Researcher: The target is a filamentous hemagglutinin N-terminal domain-containing protein from Pseudomonadota.

Target sequence: MSSIRALTLALCIAEPMLSHAQSLPTGGQVQAGNANISQTGTTMNINQSSQRAVIDWNTFNVGQGNTVRFNQPNAQAQTLNRVTGAEASQIQGSLLANGQVLIQNANGVLFGNGAVVNVGALLATTKSIDANAFMAGDPLELKSTGVN

Starting antibody Fv, with VH and VL each numbered sequentially: VH: DVQLQESGPSLVKPSQTLSLTCSVTGDVDDNDAYSWIRKFPGNRLEYMGFVLNPDFKVYNPSLKSRISITRDTSKNQYYLDLNSVTTEDTATYYCANGLLEYWGQGTLVTVSA VL: DIVLTQSPATLSVTPGNSVSLSCRASQSVYRDLHWYQQKSHESPRLLIKYASTLESGIPSRFSGSGSGTDFTLSINSVETEDFGMYFCQQSGGYPPTFGGGTKLEIK

A model of the two together, with the target as the first chain:
């Protein structure tokens, strides 16, 4: 009776590392607009001086105890974050912005129970956003990328 | 809505530092940026820069290292320091929010010997 | 810097008539072009943001159009309170820049 339940609990304790949930975004490259990416300890700052910017990422995770802060010129400024890697984005820490943040990940964007999201506006989507239309300020078309 | 009010000296001597304060009241958003703009004689407007937080400030390159913009969030005050002024810095100085929606009344600063 | 060229420099109009003010940018500013009115001894007043969005509290006789490099502010049936200076301002590049202004005056 108890030994079978103990084996089940031991299997749960041997759960694999969740290194993505403890990390910051990786491989960021600014594709449009003016921004720079800096990191101090567990905080990543995206410092944007243009009204709009597009940043491509290999991964976009915010692990517990980690912070991603978008510093933008005004409350209507926008940052489009396109995640090109193969994994979903795990938001378990703090995602902060004084303006608007868009996260495109064809594999999904997941928010943990302890996530702190304090942004002017957030769009998280599995659909593709055309970067040229985004930069032009045109109405955004959301296109399926195969993961819905 | 926010209200902004510039204060500081109206006369500054050449080579001195021009120092102005912007006081912000009303529905103050601690997460907004605040800007300084000046209007020269002859109606030419120049954007000087903004401050969002102590670690993010962006200045007009034309002002190079002469400009410093800072904030004291606890007082809702924003400061402009412009070093080594000349008569060409004579202008009406405005503070505004990040979208340049709300402006102060402006303060005329004359640089004269 | 992105140069904004406003034309005409002065526009004389009889109240009740409609006018258009031009702003041309030296390179694309997308739709990040804004219009301000400034009357004597007042601070600038935002009229139109992002080329065509009317700011809250601004009369509907004001409208904006354009994208890229060519922008227009239109005032339908000018009223006596509309006389003053008009500036365009871009935020598409850095630093933000202003046009030289158009003075709207009574004919």

Modeller: All structures and binding outcomes here are computational estimates, and none has been measured.

Researcher: The first trial changes VH phenylalanine 56 to isoleucine and VL aspartate 32 to glutamate. What happens?

Modeller: In the parent sequence, VH Phe56 in CDR-H2 rests against target Asn47, Gln48 and Asn71. VL Asp32 in CDR-L1 contacts target Gln51 and forms a salt bridge with Arg52. Predicted binding is much weaker, with no reliable placement on the target. Isoleucine may cover those amide side chains less well than a flat ring, but either replacement could be responsible.

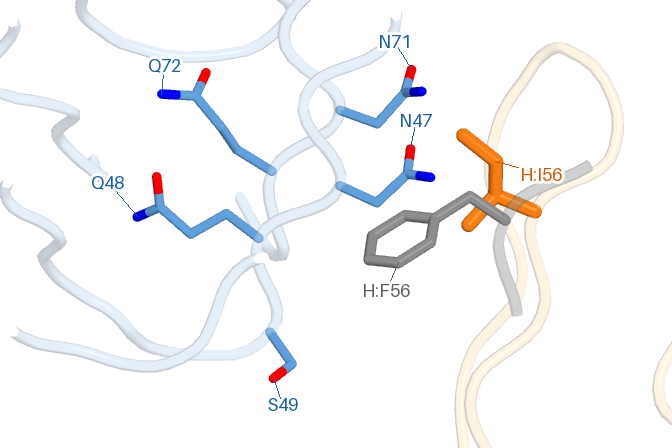
VH phenylalanine 56 to isoleucine, superimposed near target Asn47, Gln48 and Asn71, with the old side chain gray, the new orange and the target blue. Throughout, dashed lines are the polar contacts of just the one model drawn; the text follows the consensus of the predictions, so the two can differ.

Researcher: What about VH aspartate 32 to asparagine, phenylalanine 56 to leucine and glycine 98 to isoleucine, with VL tyrosine 94 to tryptophan?

Modeller: VH Asp32 has no stable contact, VH Gly98 grazes target Pro73 and Asn74, and VL Tyr94 grazes target Ser49. Predicted affinity is far lower, and the binding position is uncertain. The Phe56 ring is gone again, and the added bulk elsewhere may crowd the interface.

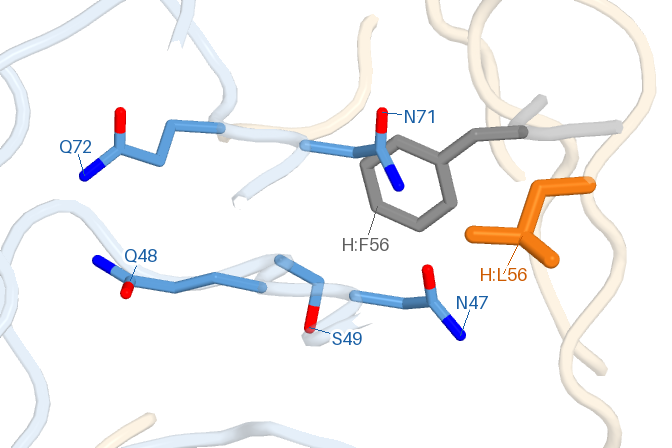
VH phenylalanine 56 to leucine, near target Asn47, Gln48 and Asn71.

Researcher: And VH aspartate 32 to arginine with VH phenylalanine 50 to tyrosine?

Modeller: Phe50, in CDR-H2, lies against target Pro73. The pair is predicted to weaken binding greatly, leaving no dependable model of the complex. The charge reversal or the added hydroxyl could be at fault.

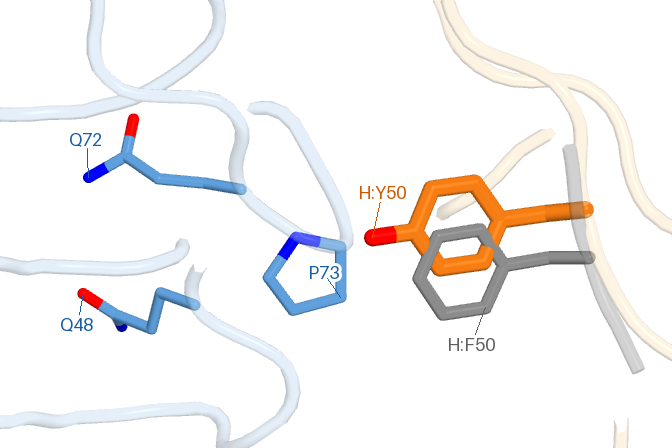
VH phenylalanine 50 to tyrosine, near target Gln48, Gln72 and Pro73.

Researcher: Next come VH asparagine 31 to serine and asparagine 53 to aspartate, with VL aspartate 32 to serine and tyrosine 50 to glutamine.

Modeller: VH Asn31 has a backbone hydrogen bond with target Asn98, while VH Asn53 and VL Tyr50 hydrogen-bond to target Asn71 and Gln51 respectively. The variant is far inferior by the score and has no settled placement. Disturbing these polar contacts while removing the Arg52 salt bridge is a plausible cause.

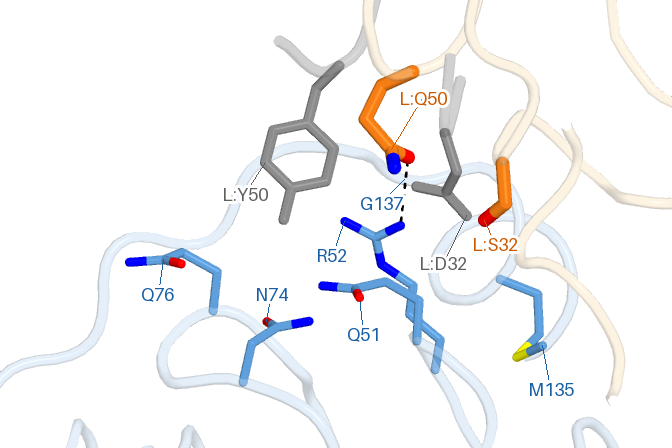
VL tyrosine 50 to glutamine and aspartate 32 to serine, near target Gln51 and Arg52.

Researcher: How does VL aspartate 32 to alanine fare with VL glycine 92 to histidine?

Modeller: Asp32 pairs with target Arg52, whereas Gly92 in CDR-L3 makes no lasting contact. The predicted effect is strongly negative, and no trustworthy complex emerges. Alanine cannot form the salt bridge, though histidine may also strain the loop.

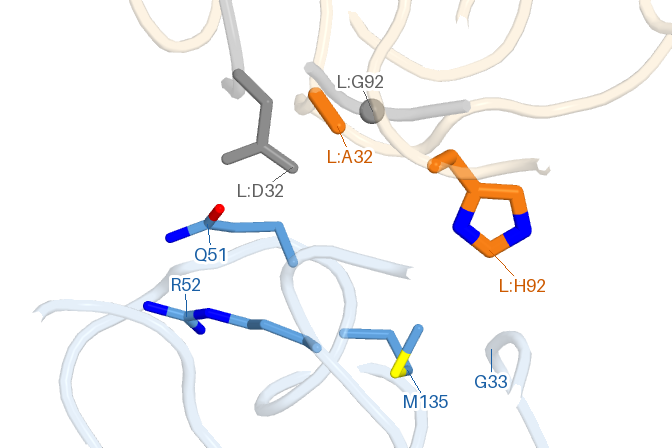
VL aspartate 32 to alanine and glycine 92 to histidine, near target Gly33, Gln51 and Arg52.

Researcher: Suppose VL aspartate 32 to alanine comes with VL arginine 31 to lysine, VH aspartate 32 to valine and VH proline 54 to glutamate.

Modeller: VL Arg31 brushes target Ala136, Gly137 and Asp138, and neither VH residue steadily contacts the target. Predicted binding is much weaker, with the placement unresolved. The missing VL acid is a suspect shared with the previous trial.

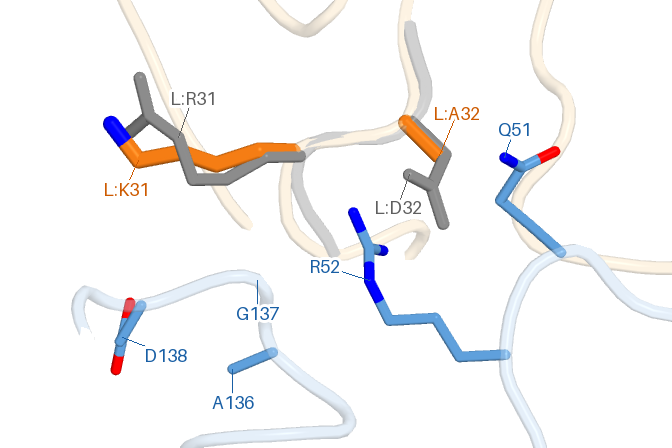
VL arginine 31 to lysine and aspartate 32 to alanine, superimposed near target Gln51, Arg52 and Asp138.

Researcher: What of VH alanine 33 to glutamine, with VL arginine 31 to lysine, tyrosine 50 to asparagine and tyrosine 94 to phenylalanine?

Modeller: VH Ala33 lightly touches target Pro73, and VL Tyr50 supplies the hydrogen bond to target Gln51. Predicted affinity is far lower, without a credible arrangement. Asparagine may be too short to stand in for tyrosine, and glutamine may crowd Pro73.

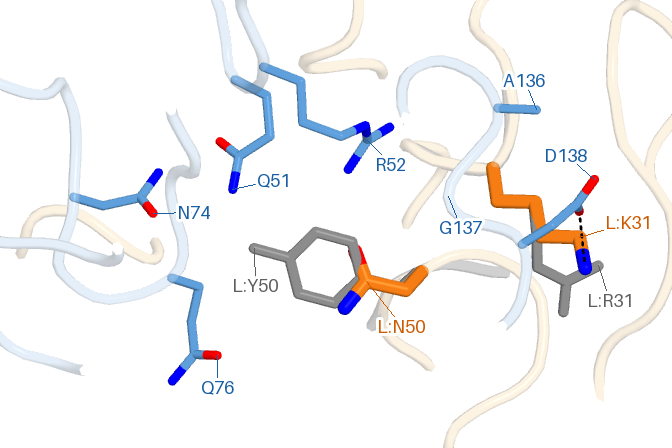
VL arginine 31 to lysine and tyrosine 50 to asparagine, near target Gln51, Arg52 and Ala136.

Researcher: Take VH alanine 33 to isoleucine and phenylalanine 50 to isoleucine, with VL arginine 31 to glutamate and aspartate 32 to glutamine.

Modeller: Both VH residues border target Pro73, and the VL pair sits by target Asp138 and Arg52. This variant is far inferior by the score, and its position is unclear. Glutamate near Asp138 and a neutral residue facing Arg52 could both be unfavorable.

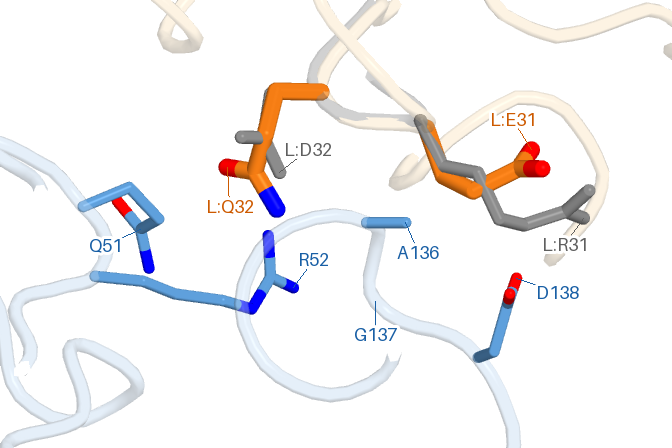
VL aspartate 32 to glutamine and arginine 31 to glutamate, superimposed near target Arg52 and Asp138.

Researcher: And VH leucine 99 to phenylalanine, with VL tyrosine 30 to isoleucine, tyrosine 50 to arginine and serine 91 to aspartate?

Modeller: VH Leu99 in CDR-H3 contacts target Asn74 and Gln76, VL Tyr30 covers target Met135 and Ala136, and VL Ser91 skims Gln51, the partner of Tyr50. The predicted effect is negative. Phe99 retains only Asn74, Ile30 only Ala136, and VL Asp32 loses Gln51, which Asp91 still just skims. VL Arg50 gives up the hydrogen bond and approaches target Arg52, probably adding repulsion.

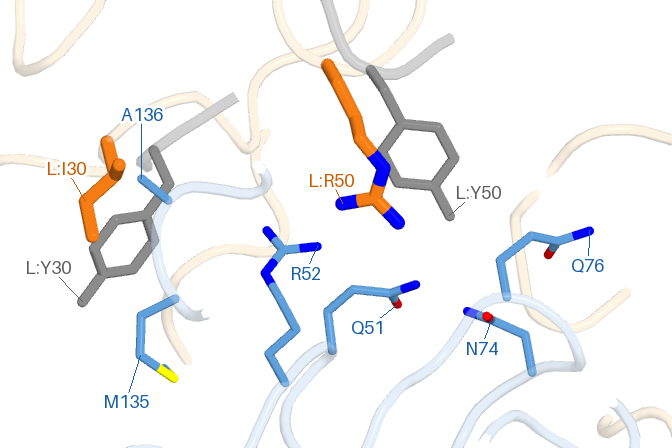
VL tyrosine 50 to arginine and tyrosine 30 to isoleucine, near target Gln51, Arg52, Met135 and Ala136.

Researcher: What follows from VH asparagine 31 to leucine, alanine 33 to serine and phenylalanine 56 to leucine, plus VL tyrosine 50 to leucine?

Modeller: These positions meet target Asn98, Pro73, the patch around Asn47, and Gln51, respectively. Predicted binding is much weaker, with no convincing placement. Leucine has neither an aromatic face nor a hydroxyl, which may matter on this polar surface.

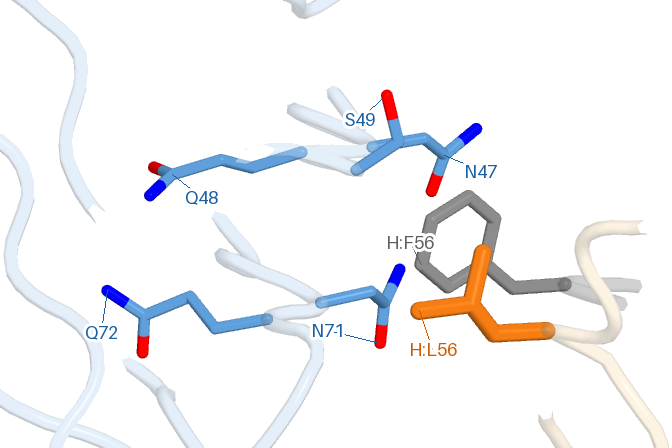
VH phenylalanine 56 to leucine, beside target Asn47, Gln48 and Asn71.

Researcher: How about VL tyrosine 30 to methionine and tyrosine 50 to histidine?

Modeller: Tyr30 rests on target Met135 and Ala136, and Tyr50 bonds to target Gln51. Predicted affinity is lower. Met30 keeps those neighbors and VL Arg31 gains contact with Ala136, but His50 meets Gln51 without a hydrogen bond. That missing bond may explain the decline.

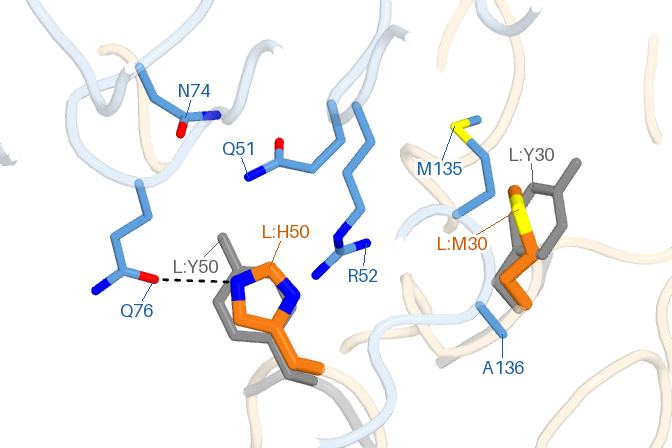
VL tyrosine 50 to histidine and tyrosine 30 to methionine, near target Gln51, Met135 and Ala136.

Researcher: And VH asparagine 53 to arginine with VL serine 91 to glycine?

Modeller: Asn53 hydrogen-bonds to target Asn71, while Ser91 only brushes target Gln51. These replacements are predicted to weaken binding. VH Arg53 keeps the bond but comes close to target Arg69. Although VH Ala33 gains a backbone bond with target Pro73, VH Leu52 loses Asn71, and VL Asp32 loses Gln51 and its salt bridge. Repulsion and those losses probably outweigh the gains.

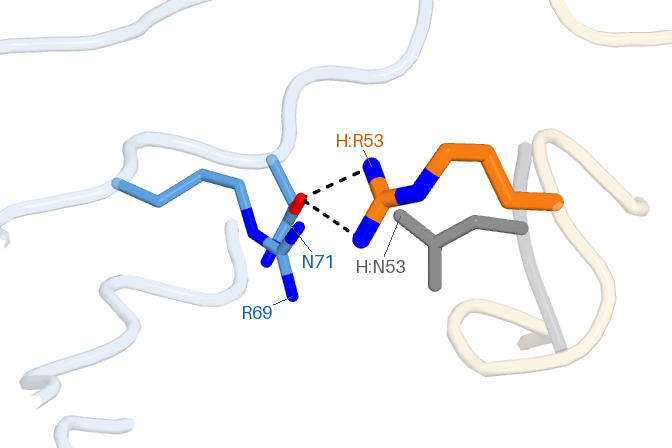
VH asparagine 53 to arginine, near target Arg69 and Asn71.

Researcher: What do VL glycine 92 to asparagine and tyrosine 94 to glutamate do?

Modeller: In CDR-L3, Gly92 has no steady partner and Tyr94 scarcely reaches target Ser49. Predicted binding is stronger, so this becomes the parent sequence. Glu94 hydrogen-bonds to target Asn34, Ser49 and the Ser50 backbone, while Asn92 merely grazes Arg52. VH Phe56 gains target Ser49 and Gln72, though VL Tyr30 loses Met135 and VL Asp32 loses Gln51. A carboxylate accepting hydrogen bonds from these polar loops seems the likeliest benefit, but it is not tested alone.

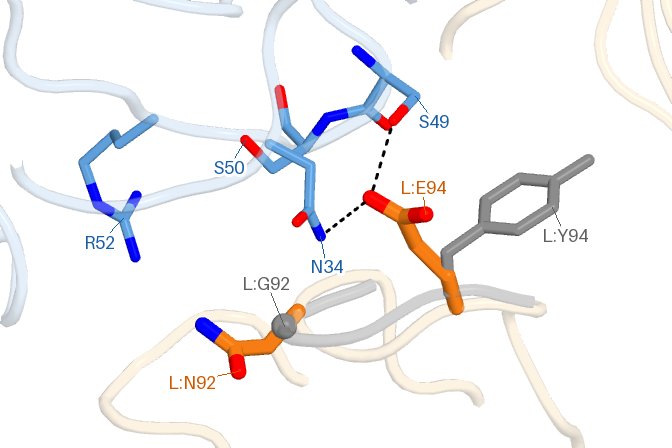
VL tyrosine 94 to glutamate and glycine 92 to asparagine, near target Asn34, Ser49, Ser50 and Arg52.

Researcher: Then VH proline 54 to glutamate, with VL aspartate 32 to glutamate, serine 91 to asparagine and proline 96 to arginine?

Modeller: Neither proline has a stable contact, VL Asp32 holds its salt bridge with target Arg52, and Ser91 skims Gln51. The variant is superior by the score and becomes the parent sequence.

The binder shifts position. VL Glu32 lies against target Ser50 and Gln51, trading the salt bridge for hydrogen bonds to the backbone of Gln51 and Arg52. VL Arg96 bonds to the Ser49 backbone, whereas VL Asn91 makes only glancing contact and VH Glu54 nothing steady. VH Ala33 gains a backbone bond with target Pro73, as VH Phe50 leaves that residue.

Longer side chains reaching exposed backbone may explain the gain. Glu32 also appears in the first trial, so its value may depend on the accompanying replacements.

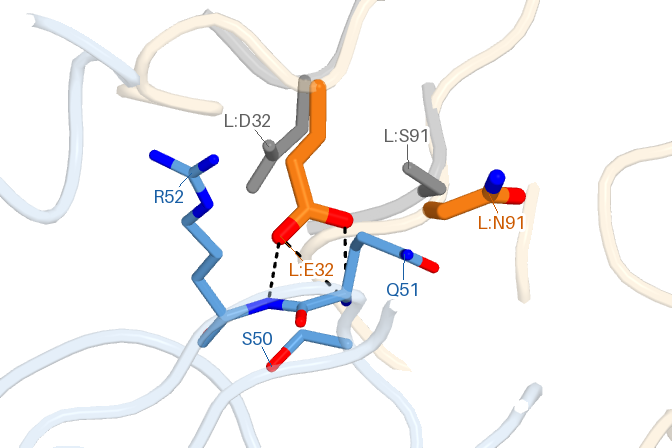
VL aspartate 32 to glutamate and serine 91 to asparagine, superimposed near target Ser50, Gln51 and Arg52.

Researcher: What about VH aspartate 55 to glutamate and phenylalanine 56 to threonine, with VL tyrosine 30 to leucine and asparagine 91 to glutamine?

Modeller: VH Asp55 has a backbone hydrogen bond with target Asn47, and Phe56 spans Asn47, Gln48, Ser49 and Asn71. VL Tyr30 contacts target Ala32 and Met135, and Asn91 brushes Ser49 and Ser50. Predicted affinity is far lower, with no reliable complex. Losing both aromatic rings is a plausible cause.

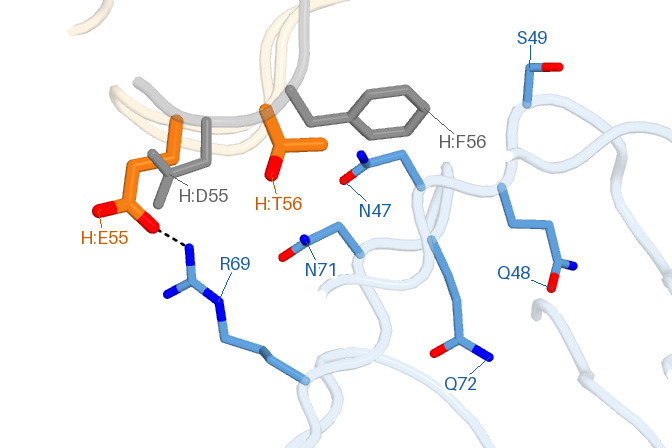
VH phenylalanine 56 to threonine and aspartate 55 to glutamate, near target Asn47, Gln48, Ser49 and Asn71.

Researcher: And VL arginine 31 to lysine with VL asparagine 92 to alanine?

Modeller: Arg31 now leans on target Ala136 and hydrogen-bonds to its backbone, while Asn92 skims target Gly33, Asn34, Ser50 and Met135. The predicted effect is negative. Lys31 and Ala92 make only marginal contact, and VL Glu94 no longer rests against Asn34. Lysine may be unable to reproduce the guanidinium group's backbone bond, though either replacement could matter.

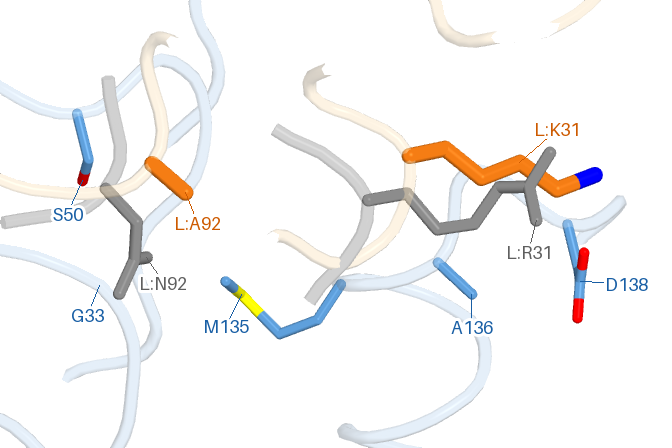
VL asparagine 92 to alanine and arginine 31 to lysine, near target Gly33, Ser50, Met135 and Ala136.

Researcher: Which design is best overall?

Modeller: The one from trial 14, carrying VH Glu54 and VL Glu32, Asn91, Asn92, Glu94 and Arg96. Its interface is confidently modelled, and predicted binding is much stronger than at the start.

Its sequence is: VH: DVQLQESGPSLVKPSQTLSLTCSVTGDVDDNDAYSWIRKFPGNRLEYMGFVLNEDFKVYNPSLKSRISITRDTSKNQYYLDLNSVTTEDTATYYCANGLLEYWGQGTLVTVSA VL: DIVLTQSPATLSVTPGNSVSLSCRASQSVYRELHWYQQKSHESPRLLIKYASTLESGIPSRFSGSGSGTDFTLSINSVETEDFGMYFCQQNNGEPRTFGGGTKLEIK

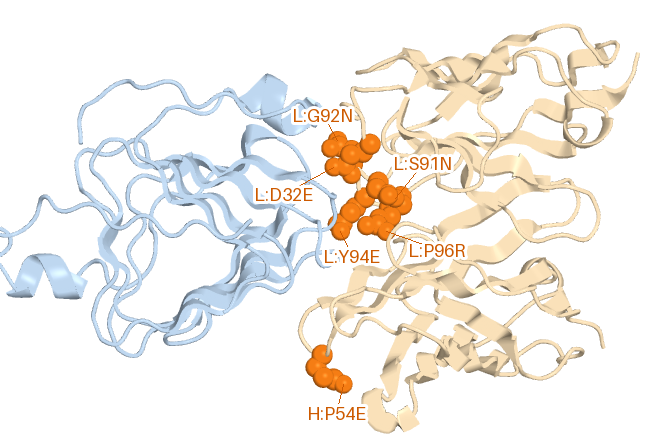
The whole final complex, with the target pale blue, the binder pale orange and side chains that differ from the start as orange spheres.

Researcher: What does this target want from a binder?

Modeller: The predictions favor long polar side chains around target Ser49 to Arg52, with glutamates at VL 32 and 94 accepting hydrogen bonds and arginine at VL 96 donating one. They favor VL Arg31 and Tyr50 for bonding to the backbone of target Ala136 and Met135, with VL Tyr30 alongside. In VH, they favor aromatic Phe56 across target Asn47 to Ser49, neutral Asn53 at Asn71, Asn31 at Asn98 and small Ala33 against Pro73.

They disfavor removing the ring at VH 56, replacing VL Tyr50, neutralizing VL 32, and placing positive charge beside target Arg52 or Arg69. Every trial combines replacements, so each of these preferences is an inference.